User: The target is a protein called Lipoprotein.

Target sequence: MKLNKLTLAAFMLFTFTGCGGGGGIYPQPSDKYPFEAKMKALLGDNLKIVNSLRKAEVQISSFRFEKDPNKLKKVINQLEKDGWILKGHGQGVDTYCLGANNSINIVSPTAIGVYDYQGGKLNITDYNSDAISYSYNKWGEDLCE

Starting minibinder: DKKLKEKIAEEIEKMFKKAMFKIIQTLQRNSPYDDDGEDFQDTWNKMEKILKKFMKKLKKLLQ

Predicted structure:
């Protein structure tokens, strides 16, 4: 019987304790979700992603598309495949989290007033579009508590 | 104790950085529906500079 599980477990514990929590001097943000790459692989390289803020410690990246239930379903399926957990339903907004530091709002305006599940209002200027908004916060996403 | 004061300063800095990001998130609530998108890089850098200056003063006062 091979001992690969014990070797892999020891290696994962070493990397978690030594590298994942900020133990390295210049840690790669290993807990960041590769949002741009994932969405372009899923929806095409010509996808227009807006990076409102992109730093090692924080990120806000988003895109929108004309309402298309199949495209929205593909995004949700990819998030679930990648381990994202639905945290809450707002009004026209579903919030997914990957751990404590990554959040995605799936915005599909369907009513007057659009609010995330914690009551945060989103201002909508185009009710014929859906949006996917990714947020990363090294110190924790309030929506993922 | 010196180590306790250092931990207090670290927690205060974390609280401010969380608040800084929360401010940015509030400002960007229109960004998914903005054709050009807003760029908050410079805003974040300015807030970070102010925080660094404040934290230097706070650490001196805690000594």
């Amino acid at each position: 019987m091979k001992l690969n599980k014990l070797t892999l477990a020891a290696f994962m514990l070493f990397t978690f304790t030594g590298c994942g929590g900020g133990g390295g001097i210049y840690p790669q943000p290993s807990d960041k979700y590769p949002f741009e790459a994932k969405m372009k692989a899923l929806l095409g390289d010509n996808l227009k992603i807006v990076n409102s803020l992109r730093k090692a410690e924080v990120q806000i990246s988003s895109f929108r598309f004309e309402k298309d239930p199949n495209k929205l379903k593909k995004v949700i399926n990819q998030l679930e495949k990648d381990g994202w957990i639905l945290k809450g339903h707002g009004q026209g907004v579903d919030t997914y989290c990957l751990g404590a530091n990554n959040s995605i709002n799936i915005v599909s305006p369907t009513a007057i007033g659009v609010y995330d599940y914690q009551g945060g209002k989103l201002n909508i200027t185009d009710y014929n579009s859906d949006a996917i908004s990714y947020s990363y916060n090294k110190w924790g996403e309030d929506l993922c508590e | 104790d010196k180590k306790l004061k250092e931990k207090i300063a670290e927690e205060i800095e974390k609280m401010f950085k969380k608040a800084m990001f929360k401010i940015i998130q509030t400002l960007q609530r229109n960004s998914p529906y903005d054709d050009d998108g807003e760029d908050f890089q410079d805003t974040w850098n300015k807030m970070e500079k102010i925080l660094k200056k404040f934290m230097k003063k706070l650490k001196k006062l805690l000594q």

Advisor: All structures and binding changes here come from a computer's assessment of predicted interfaces, not from measurement.

User: Would R29Q/E48R loosen the binder's grip?

Advisor: No, the predicted grip stays about the same, so the starting design remains the baseline. On helix 2, R48 turns a like-charge encounter with the target's E57 into a salt bridge. On helix 1, Q29 gives up a salt bridge to the target's D116. The effects may cancel.

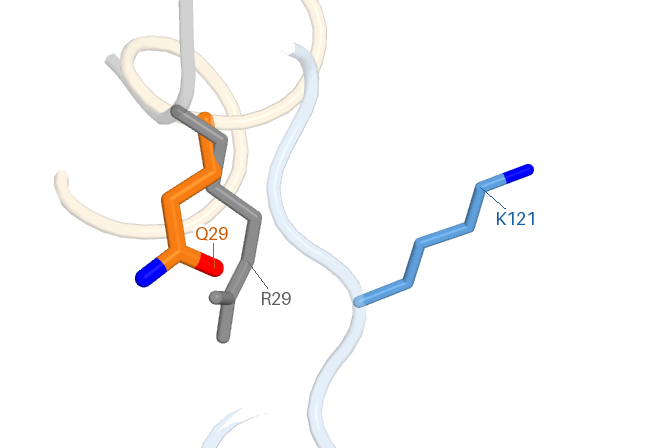
R29Q near the target's K121, with the old side chain gray, the new one orange and target residues blue. The close-ups each come from a single predicted structure, whose polar contacts are dashed; some don't hold up in repeat predictions, and the text doesn't count them.

User: Which way does Y33V/W44D shift affinity?

Advisor: Sharply downward, in the prediction. The binder's loop residue Y33 lies against the target's R64, V107 and I124, while W44 on helix 2 covers the target's L53, K55, V58 and W139. Putting a charge on that largely hydrophobic patch is plausibly costly, but the variant cannot be placed reliably, so its contacts are unknown.

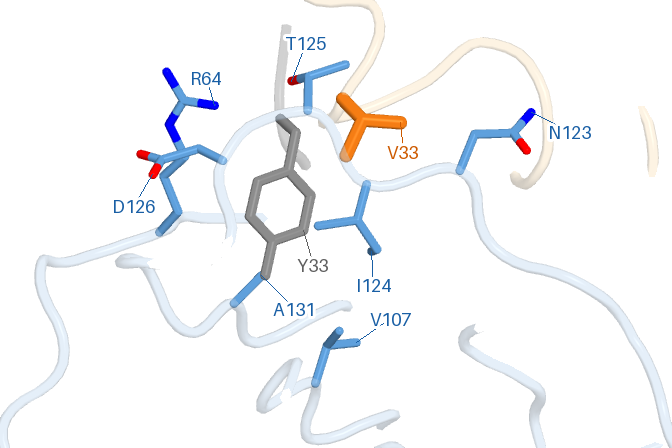
Y33V overlaid on the earlier pose, near the target's R64, V107 and I124.

User: K18L/Y33F: keep or toss?

Advisor: Keep; predicted binding improves, making this the baseline. F33 loses the tyrosine's hydrogen bonds but stays against the target's R64, V107 and I124 and adds P109. L18 only grazes the target's W139, which K18 rested on. The binder also gains hydrophobic contacts with the target's L8, F11 and M12. Neither swap can take sole credit.

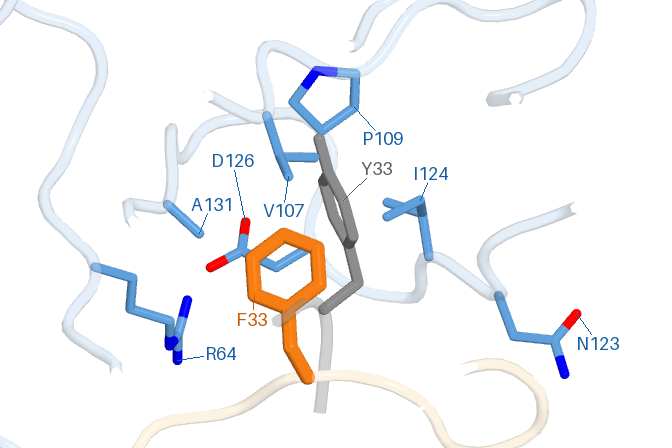
Y33F among the target's R64, V107, P109 and I124.

User: Would D39N/Q41Y cost any grip?

Advisor: Yes, the modelled grip loosens. The binder's loop position 39 skims the target's S52 either way. Y41 keeps the glutamine's hydrogen bond to the target's R54 backbone and adds contact with that residue, while the binder's M47 leaves the target's L8. These changes offer no clear explanation.

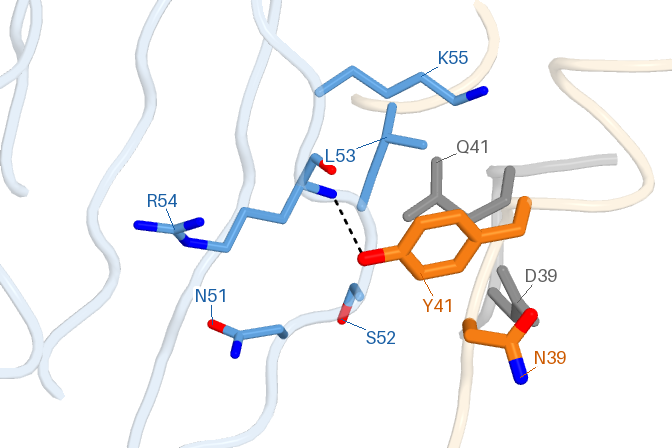
Q41Y and D39N beside the target's S52, L53 and R54.

User: Predict the direction for I12V/I24Y.

Advisor: Upward; affinity likely rises a great deal, and this becomes the baseline. Position 12 has no lasting target contact, and Y24 only brushes the target's L53, where I24 sat firmly. However, the binder repositions: its K14 forms a salt bridge with the target's E141, and its L18 settles against W139 and E141. The benefit may come from this new seating of helix 1.

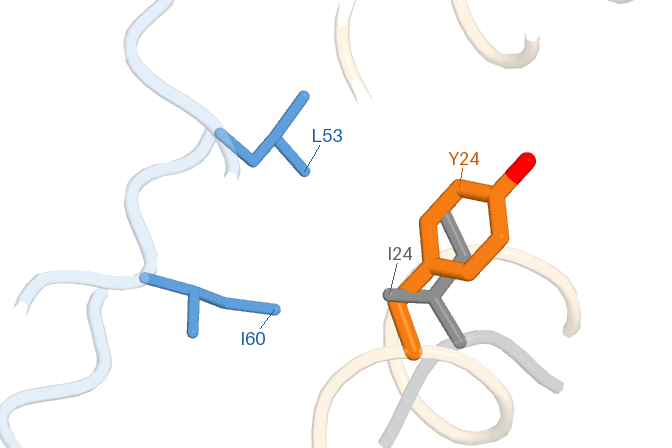
I24Y near the target's L53 and I60.

User: Is L58F/K59R worth keeping?

Advisor: It makes little predicted difference, so the baseline stays. Both helix 2 positions lack steady contact with the target before and after.

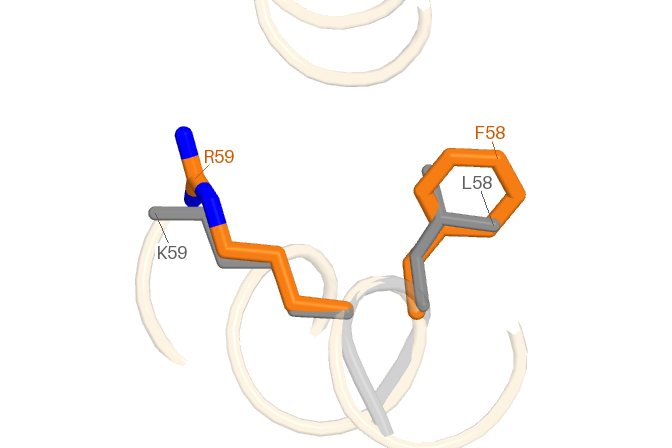
L58F and K59R, with no target residue close enough to draw.

User: Does D39N/L58F weaken the hold?

Advisor: No, the computed hold is about the same. N39 skims the target's S52 as D39 does, and F58 stays off the interface. That points to Q41Y as the likelier problem in the earlier pair, although the baseline has since changed.

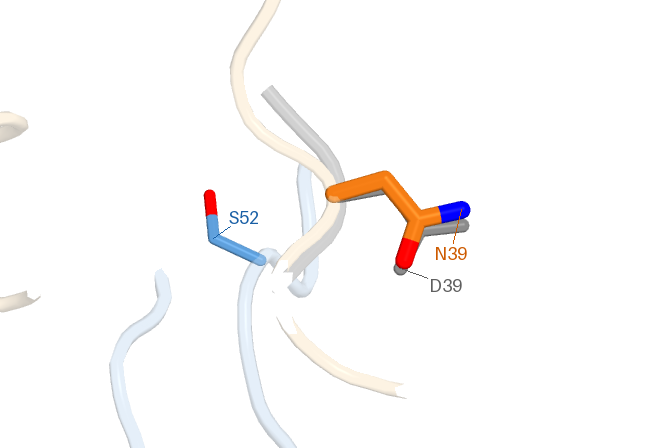
D39N beside the target's S52.

User: Where does F40Y/L58F take affinity?

Advisor: Downward, by prediction. The binder's F40, on helix 2, lies against the target's S52, L53 and I60 and shares a backbone hydrogen bond with S52. Y40 retains only the touch on S52, and the binder's E38 also loses its bond there. Since L58F appears neutral, the added hydroxyl probably suits this hydrophobic spot poorly.

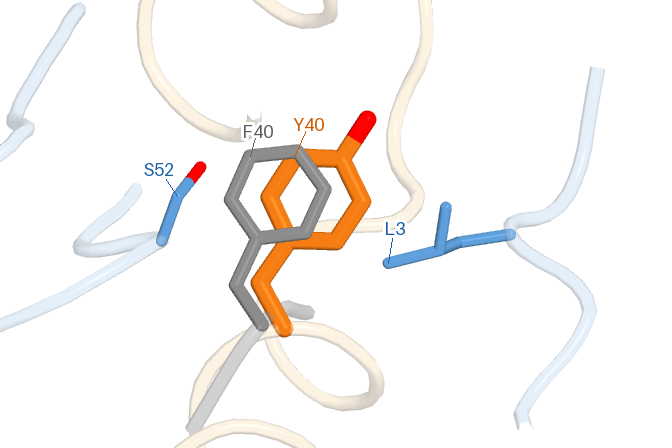
F40Y with the target's L3 and S52.

User: Keep or toss M15Q/F40Y?

Advisor: Toss; predicted binding worsens. Q15, on helix 1, just reaches the target's E141, which M15 does not. Y40 again lets go of the target's L53 and I60 and the S52 backbone, and the binder moves.

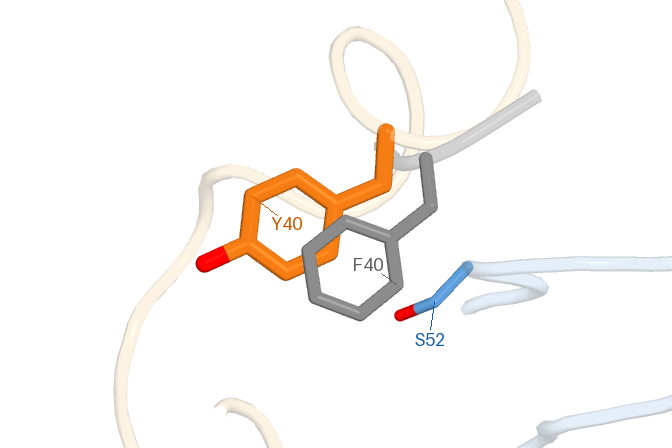
F40Y next to the target's S52.

User: Would M15Q/L58F lose grip?

Advisor: No, the expected grip hardly changes, so the baseline stands. Q15 hydrogen-bonds to the target's E141, but the binder's E11 also approaches that like charge, perhaps offsetting the gain. F58 remains out of contact. This further implicates F40Y in the previous two steps.

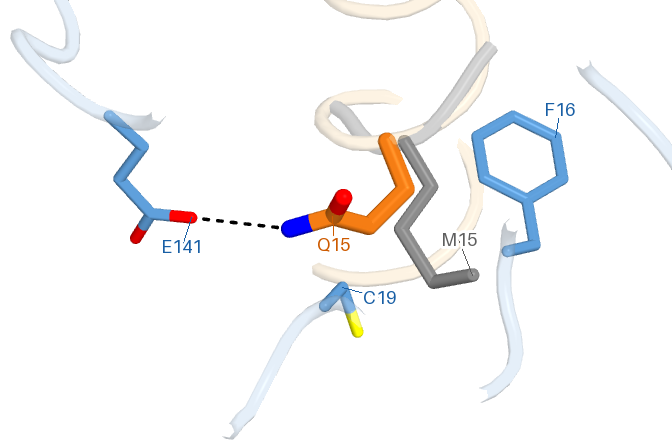
M15Q with the target's F16, C19 and E141.

User: How does affinity respond to K22R/F40Y?

Advisor: It likely drops steeply. On helix 1, R22 trades a hydrogen bond to the target's D142 backbone for a salt bridge with its side chain. Y40 sheds the same contacts as before, and the repositioned binder loses the bonds from its Q25 and R29 to the target's S135 and S103 backbone. A new salt bridge need not mean a better interface.

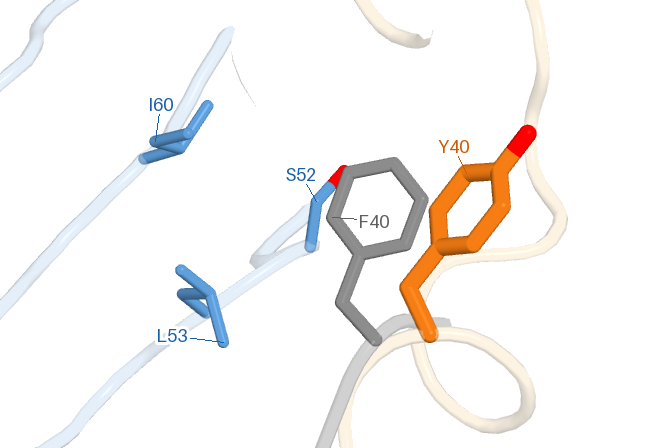
F40Y near the target's S52, L53 and I60.

User: What about keeping Q25L/F40Y?

Advisor: Toss it; modelled binding is weaker. L25, on helix 1, touches the target's I60 and S135 but cannot make the glutamine's hydrogen bond to S135. Y40 keeps the S52 backbone bond this time, yet still loses the target's L53 and I60, the recurring feature of this swap. The leucine's own effect is unclear.

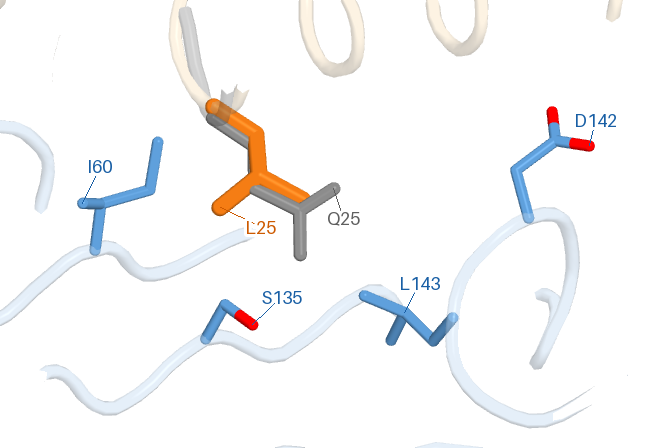
Q25L near the target's I60, S135 and L143.

User: Would the grip slip with L18R/E48H?

Advisor: Yes, the predicted grip loosens greatly. R18 abandons the leucine's place against the target's W139 and E141, and the binder shifts, breaking its K14 salt bridge to E141. H48 removes the like charge near the target's E57 and meets the target's F14. The loss around W139 seems the likelier cause, though the swaps are not separated.

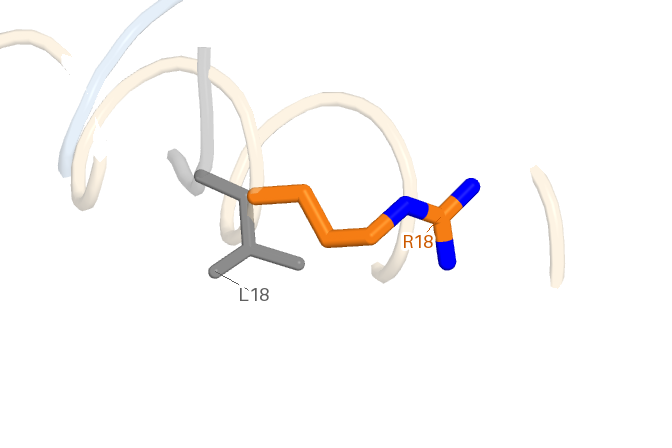
L18R, with no target residue near enough to show.

User: Up or down for L18F/S31M?

Advisor: Far down, in the prediction. F18 keeps the target's W139 and E141 and adds D142, while the binder's loop position 31 grazes the target's N123 either way. The binder shifts, and its Q25 and R29 lose their bonds to the target's S135 and S103 backbone. Possibly the larger ring pushes helix 1 out of place.

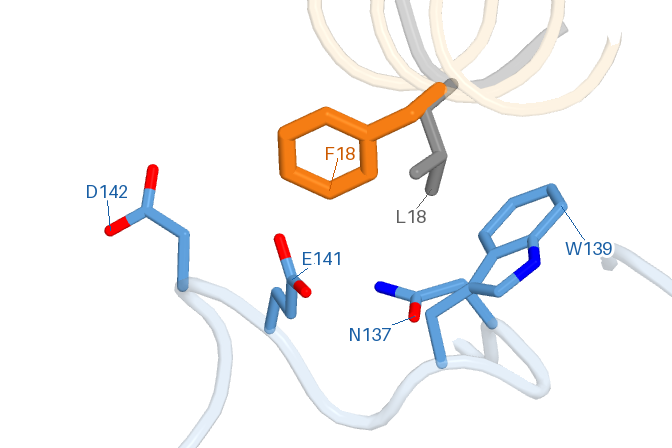
L18F against the target's W139, E141 and D142.

User: E38S/D39I: keep or toss?

Advisor: Toss; computed binding worsens. Both loop residues lose touch with the target, removing the backbone hydrogen bonds from the binder's E38 and neighbouring F40 to the target's S52. These side chains may matter by shaping the loop that positions those bonds.

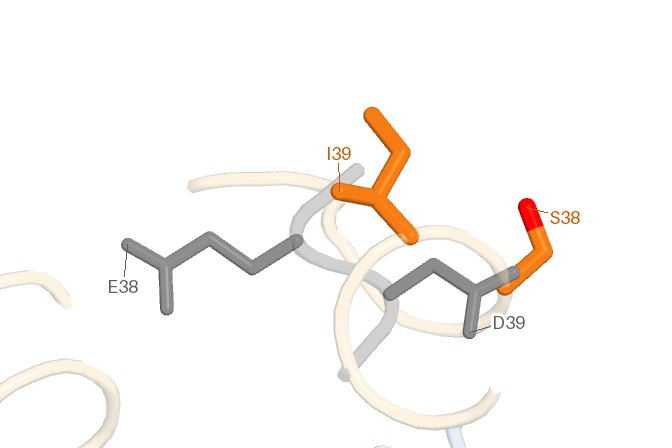
E38S and D39I, with no target residue in drawing range.

User: Does K17Q/F21Y give up grip?

Advisor: Yes, a lot of it, as modelled. On helix 1, Q17 still touches the target's W139 but loses the salt bridge to E57. Y21 stays against the target's V58, I60 and Y136 and hydrogen-bonds to the Q59 and Y136 backbone, but loses L143 as the binder moves. Either the missing charge or the added hydroxyl could be responsible.

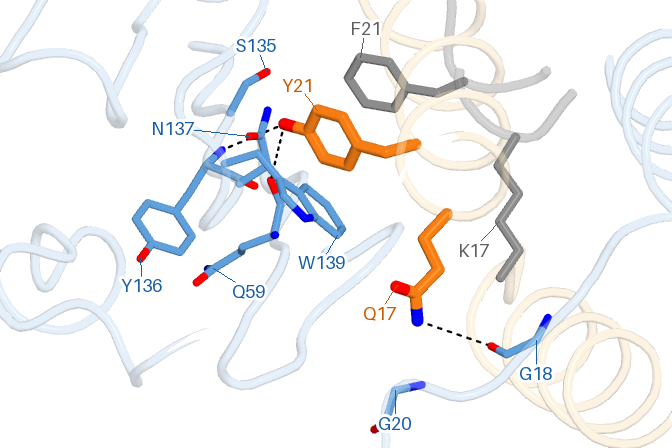
F21Y and K17Q with the target's Q59, Y136, N137 and W139.

User: Which direction for R29E/F40S?

Advisor: Affinity likely falls sharply. E29 loses the arginine's hydrogen bonds to the target's S103 and only brushes N105. S40 hydrogen-bonds to the target's S52 backbone but is too small to cover L53 and I60. Both losses may contribute.

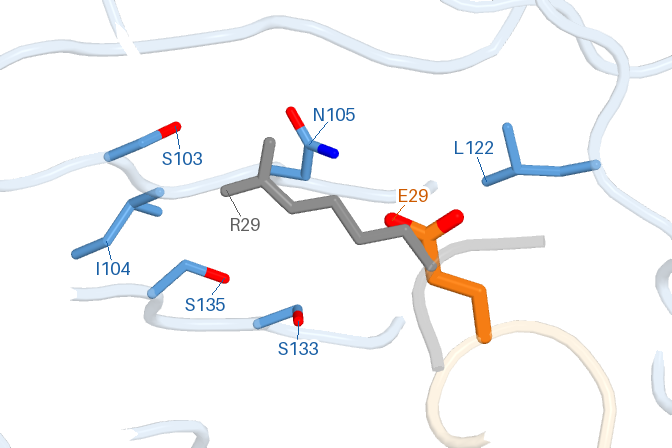
R29E near the target's S103, N105 and L122.

User: Is F33G/D39N one to keep?

Advisor: Either way; predicted binding is about level, so the baseline stays. G33 gives up the ring's broad contact, including the target's P109, I124 and A131, but keeps a backbone bond to R64 and adds one to S62. N39 remains peripheral. The binder resettles, with its F21 meeting the target's L53, which may compensate. A dispensable ring also suggests that W44D drives the earlier Y33V/W44D loss, though the baselines and replacements differ.

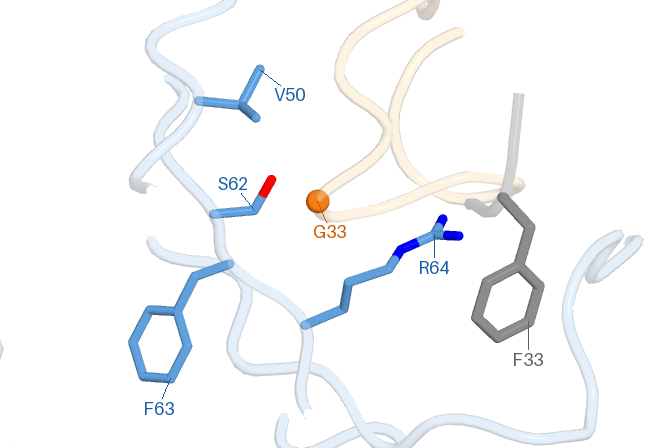
F33G with the target's V50, S62, F63 and R64.

User: Would R29S/N30Q loosen the hold?

Advisor: Yes, the predicted hold weakens. Q30 preserves the backbone bond to the target's N123, whereas the short S29 no longer bonds to the target's S103 and barely reaches N105. Lost reach at position 29 is the likelier explanation.

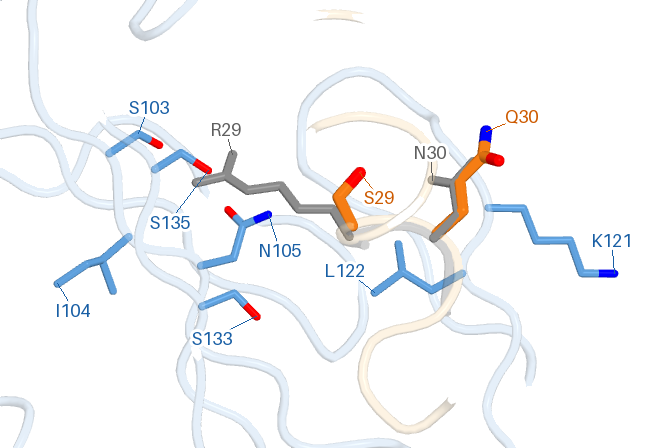
R29S and N30Q near the target's S103, N105 and L122.

User: Which design is best overall, and what does this target want?

Advisor: The best carries I12V/K18L/I24Y/Y33F, with a confidently modelled interface and far stronger predicted binding than the start.

Final sequence: DKKLKEKIAEEVEKMFKLAMFKIYQTLQRNSPFDDDGEDFQDTWNKMEKILKKFMKKLKKLLQ

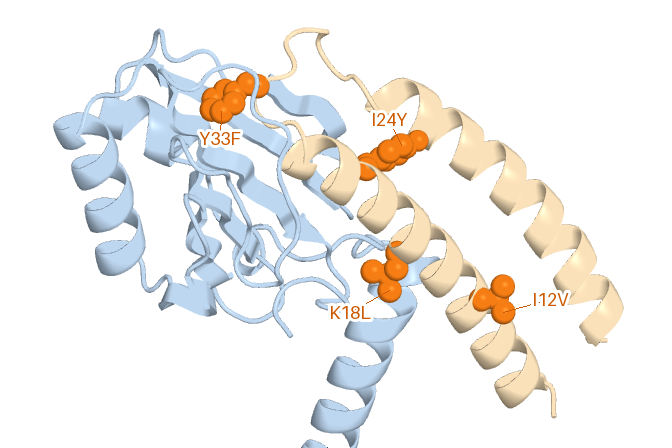
The final complex, with the target pale blue, the binder pale orange and the changed side chains as orange spheres.

The predictions favor hydrophobic binder residues F21, F40 and W44 over the target's L53, V58 and I60, and a medium-sized L18 against its W139. Around them, they favor positive K14 and K17 facing the target's E141 and E57, a polar Q25 at its S135, a long R29 reaching its S103, and a loop that holds backbone bonds to its S52. Y24 comes with the large gain despite little direct contact. Binder positions 15, 39, 58 and 59 tolerate the mild swaps tried, and 33 even accepts glycine.

The clearest thing to avoid is tyrosine at 40. Arginine or phenylalanine at 18, tyrosine at 21 or 41, serine or glutamate at 29, serine at 40 and aspartate at 44 also look unfavorable, though each is seen only alongside another swap.